The target was the winged helix DNA-binding protein from Levilactobacillus brevis.

Target sequence: MNKKLDIQQLMEQHVVLAKIIRENNKIVTDQGTLTVVQFYLLSQINSKKTEFETSKFSKKMDQNQSSVSAIISRMVRRGYLTSELGNDDRRKHEFKLTDKGQQLYKVALNRVTMQMMDEYHLILKQLGINTD

Starting minibinder sequence: SREEIERLKKALEEVREDIKKLKESDDDPEESFVDFFVAFRNVREIFAKLVFLKAQSAEEGDDEELEKLFAMAKDLFRPIANLRDKFVERREQ

All structures here, and all gains, losses and neutral effects, were computed rather than measured.

The first step evaluated the binder replacement p.Arg78Ser. This binder was predicted to bind about as strongly as the starting design, which remained the running best. Arg78, on helix 3, only grazed target Asn130 and Thr131, and serine made no lasting contact, so there was probably little to lose.

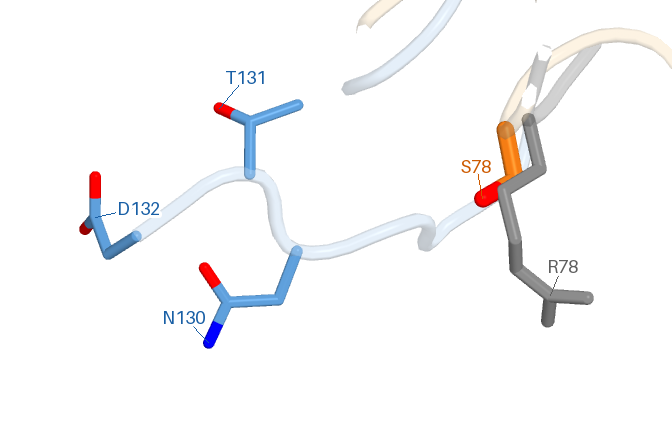
Binder p.Arg78Ser near target Asn130, Thr131 and Asp132, with the old side chain gray, the new one orange and target residues blue. The close-ups each come from a single predicted structure, whose polar contacts are dashed; only those that persist from model to model count as bonds in the text.

With p.Val38Leu and p.Val51Asp, the binder was predicted to grip the target worse. On helix 2, Val38 had rested against target Tyr40 and Met61, and Val51 against target Leu10 and His14. The variant could not be placed reliably. Burying a charged aspartate may have been costly, but neither replacement was tried alone.

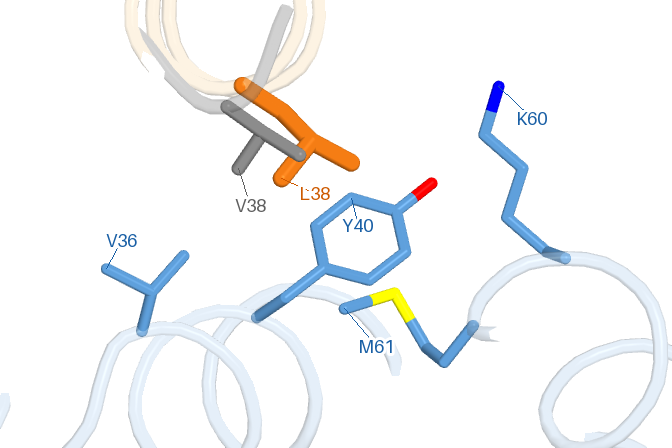
Binder p.Val38Leu near target Tyr40 and Met61.

Adding p.Arg44Met was expected to make binding tighter, and this design became the running best. Arg44, on helix 2, had only brushed target Ile20, Ile21, Asn24 and Ile123. Methionine settled against target Ile20, suggesting that this largely nonpolar patch preferred an uncharged, hydrophobic chain. New contacts elsewhere included a salt bridge from binder Asp35 to target Lys49 and a hydrogen bond from binder Arg41 to the target backbone.

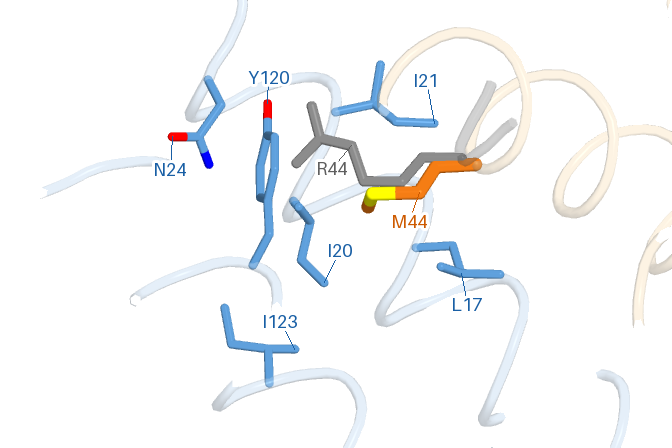
Binder p.Arg44Met near target Ile20, Ile21 and Ile123.

Once p.Phe37Met was introduced, the design became a weaker binder in the prediction. Phe37, on helix 2, had nestled among target Val36, Phe39, Val112 and Met117. Methionine reached target Phe39, Val112 and Met116, but a slim, flexible chain probably filled the space less well than a rigid ring.

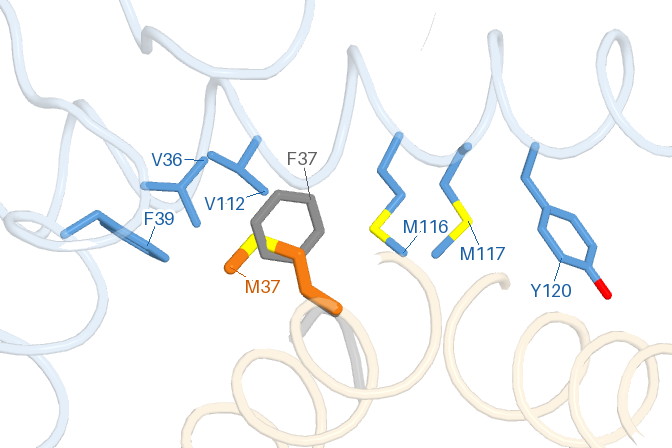
Binder p.Phe37Met near target Val36, Phe39 and Val112.

When p.Ser32Trp and p.Val34Asn were modelled together, they came out far behind the running best. On helix 2, Ser32 had skimmed target Lys49, and tryptophan found no stable partner. Val34 had lain against target Phe39 and Tyr40, whereas asparagine met target Ser43 and hydrogen-bonded to Tyr105. That bond may not have repaid the lost hydrophobic packing, though the tryptophan could also have contributed.

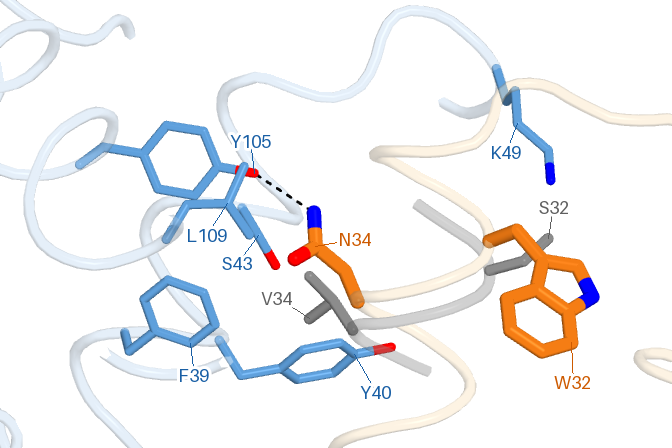
Binder p.Val34Asn and p.Ser32Trp near target Phe39, Tyr40, Lys49 and Tyr105.

Carrying p.Arg84Asp and p.Arg91Gly, the binder was impaired in predicted binding relative to the running best. On helix 3, position 84 exchanged target His121 for Tyr120. Arg91 had engaged target Thr113 and Met114 and formed a salt bridge with target Asp118, all of which glycine gave up. Glycine also tends to destabilize helices, but the two replacements' effects could not be separated.

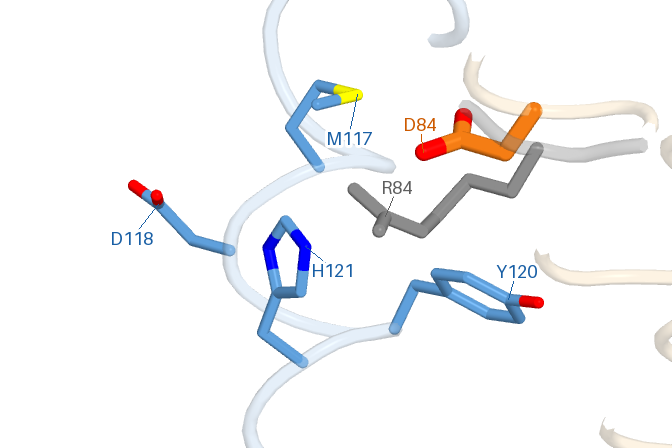
Binder p.Arg84Asp near target Tyr120 and His121.

The next step evaluated p.Phe47Tyr. This binder was predicted to bind about as strongly as the running best, and the replacement was not kept. Either ring reached from helix 2 to target Leu17. Tyrosine added a hydrogen bond to target Gln13, which perhaps only compensated for bonds to water.

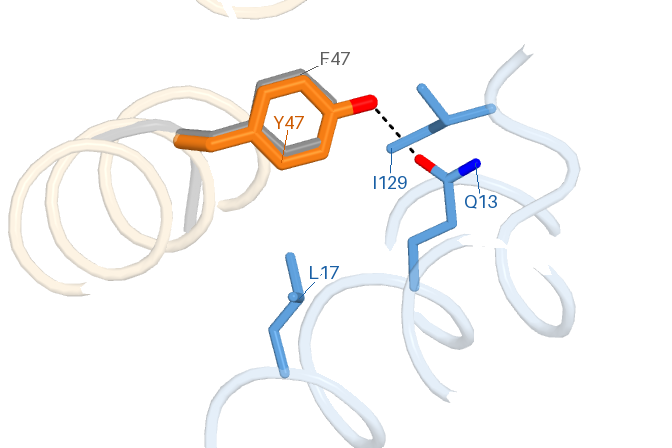
Binder p.Phe47Tyr near target Gln13 and Leu17.

With p.Ala55Pro and p.Phe77Asn, the binder's computed grip was far worse. Proline lost Ala55's contacts with target Leu10 and Met11 and may have distorted helix 2. On helix 3, Phe77 had covered target Leu124 and Ile129, while asparagine scarcely reached target Tyr120. The whole binder shifted and lost links to target Lys48 and Lys49, for which either replacement could have been responsible.

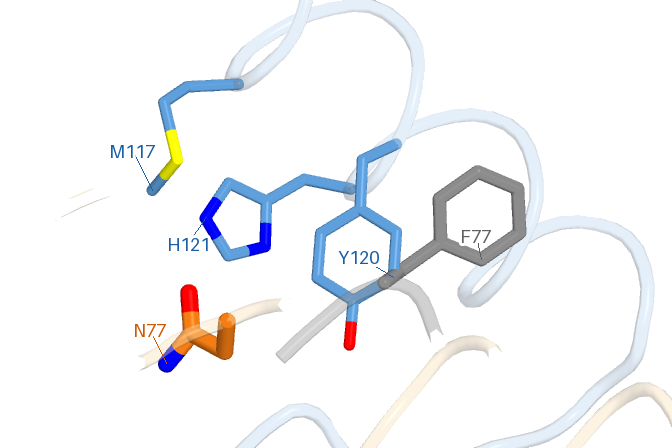
Binder p.Phe77Asn near target Tyr120 and His121, with the old binder laid onto the new pose.

Adding p.Val34Tyr and p.Phe77Leu was expected to weaken binding. Tyrosine kept contact with target Tyr40 but lost Phe39, while leucine retained target Leu124 and Ile129. Binder Glu30 also parted from target Leu109. The contacts hinted that tyrosine was too bulky at position 34, without ruling out a cost from leucine.

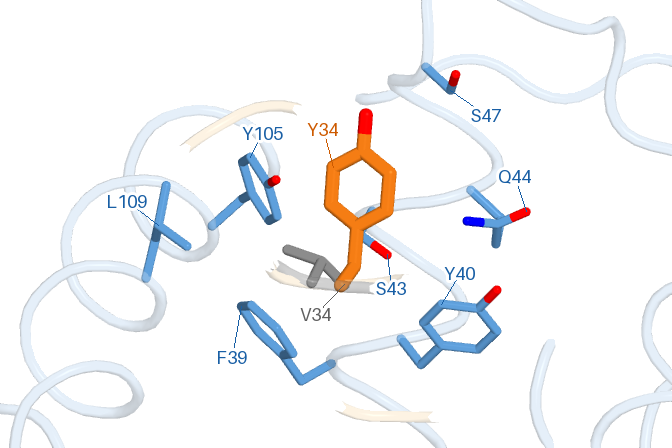
Binder p.Val34Tyr near target Phe39 and Tyr40.

Once p.Phe37Met and p.Arg78Leu were introduced, the design became a weaker predicted binder. Methionine again lost target Val36, while position 78 gave up only a glancing contact with target Asp132. Since p.Phe37Met had been unfavorable alone and p.Arg78Ser neutral, losing the ring was the likelier cause.

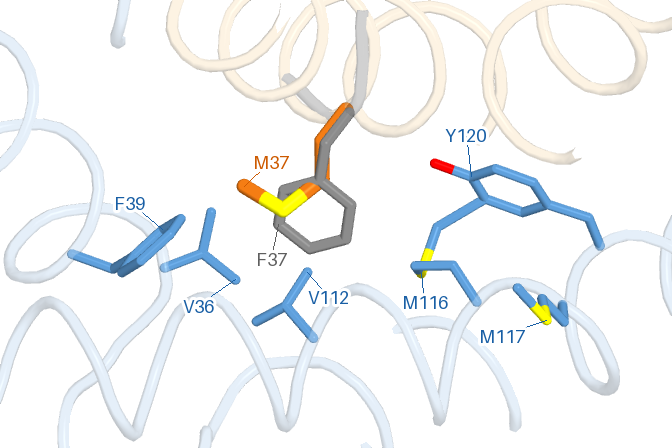
Binder p.Phe37Met near target Val36, Phe39 and Met116.

When p.Met44Lys was modelled, it came out behind the running best. Lysine traded contact with target Ile20 for Ile21 and Ile123 and formed a salt bridge with target Glu119. However, binder Asp35 lost its salt bridge and binder Arg41 its hydrogen bonds to the target backbone. As with arginine, a charge seemed ill suited to this patch, even with a partner available.

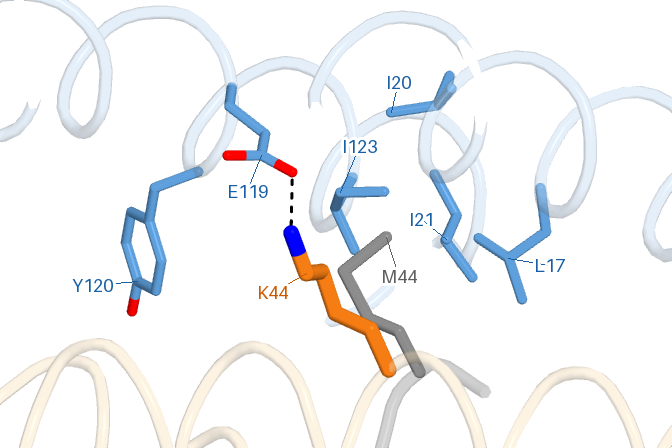
Binder p.Met44Lys near target Ile21, Glu119 and Ile123.

Carrying p.Glu31Gln and p.Ala48Ser, the binder was improved in predicted binding, and both helix 2 replacements joined Met44 in the running best. Glu31 had contacted target Ser47, Lys48 and Lys49, whereas glutamine hydrogen-bonded to target Ser43. Serine preserved alanine's backbone hydrogen bond to target His14 and its contact with target Leu17, and added a side-chain bond to that histidine. Either new bond might have helped.

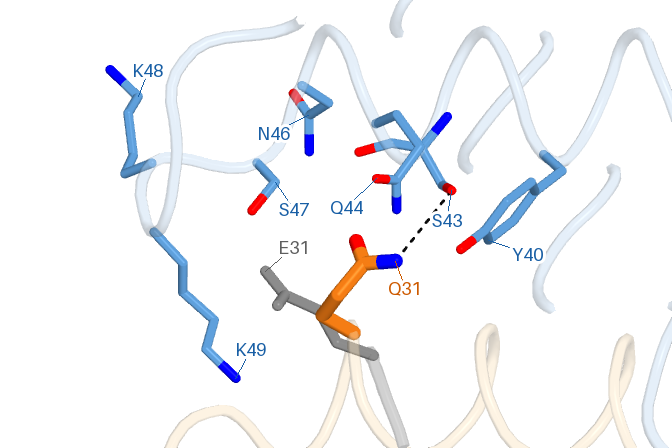
Binder p.Glu31Gln near target Ser43, Ser47 and Lys49.

The following step evaluated p.Phe77Asn with p.Arg91Leu. This binder was predicted to bind more weakly than the running best. Asparagine still met target Ile129 but lost Leu124. Leucine touched target Thr113 but could not reproduce arginine's hydrogen bonds to target Asn110 and Thr113. Each replacement plausibly removed chemistry that suited its site.

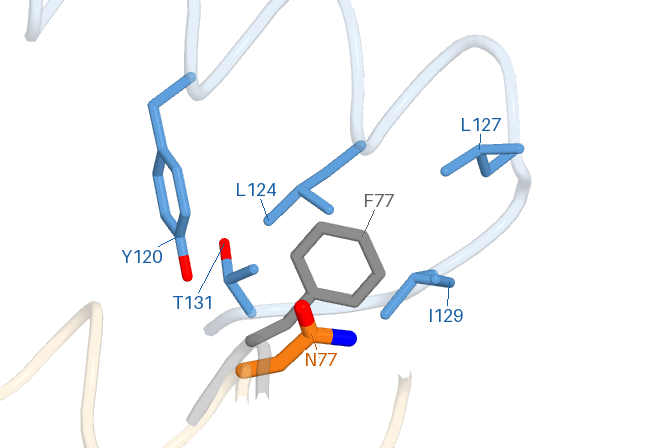
Binder p.Phe77Asn near target Leu124 and Ile129.

With p.Ser48Thr, the binder was predicted to grip the target about the same, so serine stayed. Threonine lost the side-chain hydrogen bond to target His14 but kept the backbone one, and its packing extended from target Leu17 to Ala18 and Ile21. The extra nonpolar contact apparently balanced the lost bond.

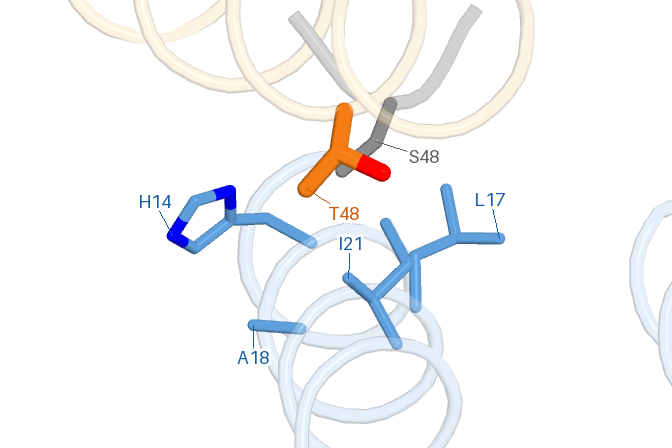
Binder p.Ser48Thr near target His14, Leu17, Ala18 and Ile21.

Adding p.Gln31His was expected to make binding weaker. Histidine gave up the hydrogen bond to target Ser43, lying instead against target Asn46 and Ser47 and bonding to the former's backbone. Glutamine's flexible amide probably fitted this polar surface better than a ring did.

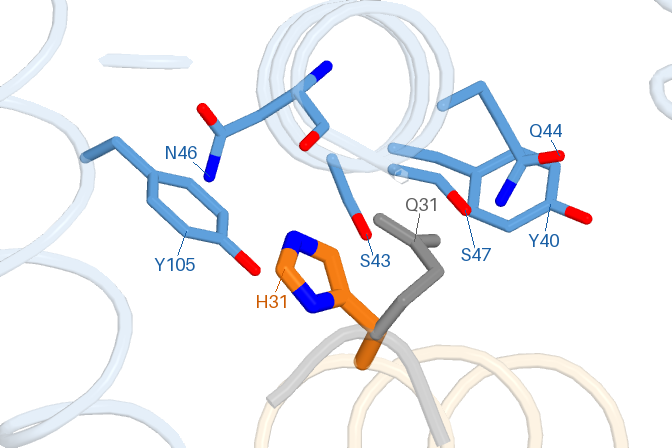
Binder p.Gln31His near target Ser43, Asn46 and Ser47.

Once p.Phe37Leu and p.Met44Asn were introduced, predicted binding became far weaker. Leucine kept target Val112 and Met116 but lost Val36 and Phe39. In the running best, Met44 now lay against target Ile21 and Ile123, and asparagine retained only the former. Shrinking both hydrophobic side chains, and making one polar, probably loosened the middle of the interface.

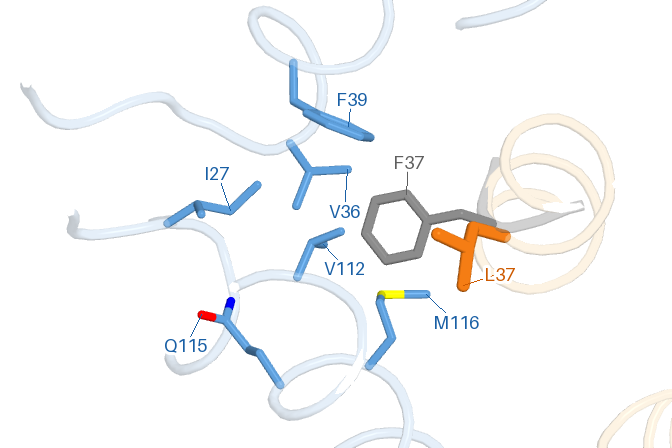
Binder p.Phe37Leu near target Val36, Phe39, Val112 and Met116.

When p.Val38Ile and p.Val51Leu were modelled, they came out ahead of the running best, and both were kept. Isoleucine retained target Tyr40 and Met61, while position 51 moved from target Leu10 and His14 to Gln13 and His14. Binder Met44 also gained contact with target Leu17. Slightly larger hydrophobic side chains may have filled the interface better, though neither could be credited alone.

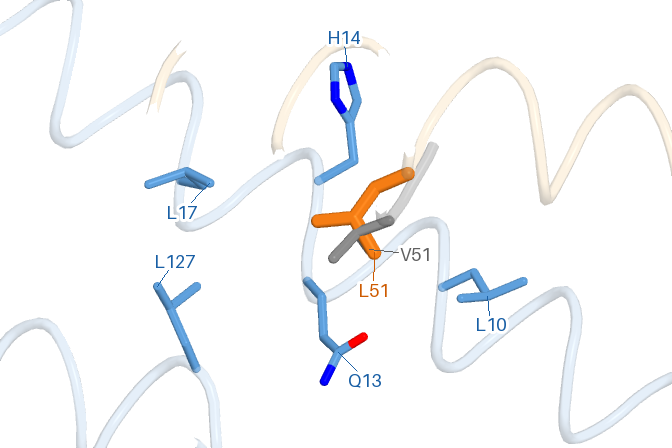
Binder p.Val51Leu near target Leu10, Gln13 and His14.

This design was the overall best, carrying p.Glu31Gln, p.Val38Ile, p.Arg44Met, p.Ala48Ser and p.Val51Leu. It was predicted to bind far better than the start, with a confidently modelled interface.

Final sequence: SREEIERLKKALEEVREDIKKLKESDDDPEQSFVDFFIAFRNVMEIFSKLLFLKAQSAEEGDDEELEKLFAMAKDLFRPIANLRDKFVERREQ

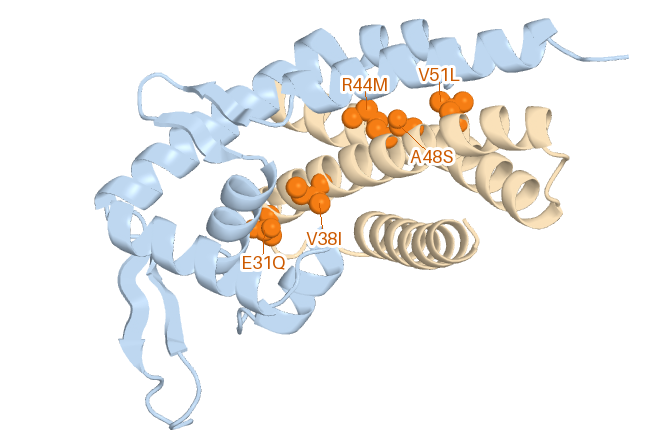
The final complex, with the target pale blue, the binder pale orange and side chains that differ from the start as orange spheres.

The predictions favored a largely hydrophobic face on binder helix 2. The clearest preferences were phenylalanine at 37, against target Val36, Phe39, Val112 and Met116, and methionine at 44, against target Leu17 and Ile21. Paired replacements gave less direct support for valine at 34, isoleucine at 38 and leucine at 51. On helix 3, they supported keeping Phe77 against target Leu124 and Ile129, along with the arginines at binder positions 84 and 91.

For polar contacts, the predictions favored glutamine at binder position 31, facing target Ser43, and accepted serine or threonine at 48, beside target His14. The binder also tolerated tyrosine at 47 and serine at 78. The predictions argued against losing the ring at 37, a positive charge at 44 and histidine at 31. From pairs only, they also cautioned against asparagine at 34, 44 or 77, tyrosine at 34, aspartate at 51 or 84, proline at 55 and glycine at 91. A new hydrogen bond or salt bridge did not by itself ensure tighter predicted binding.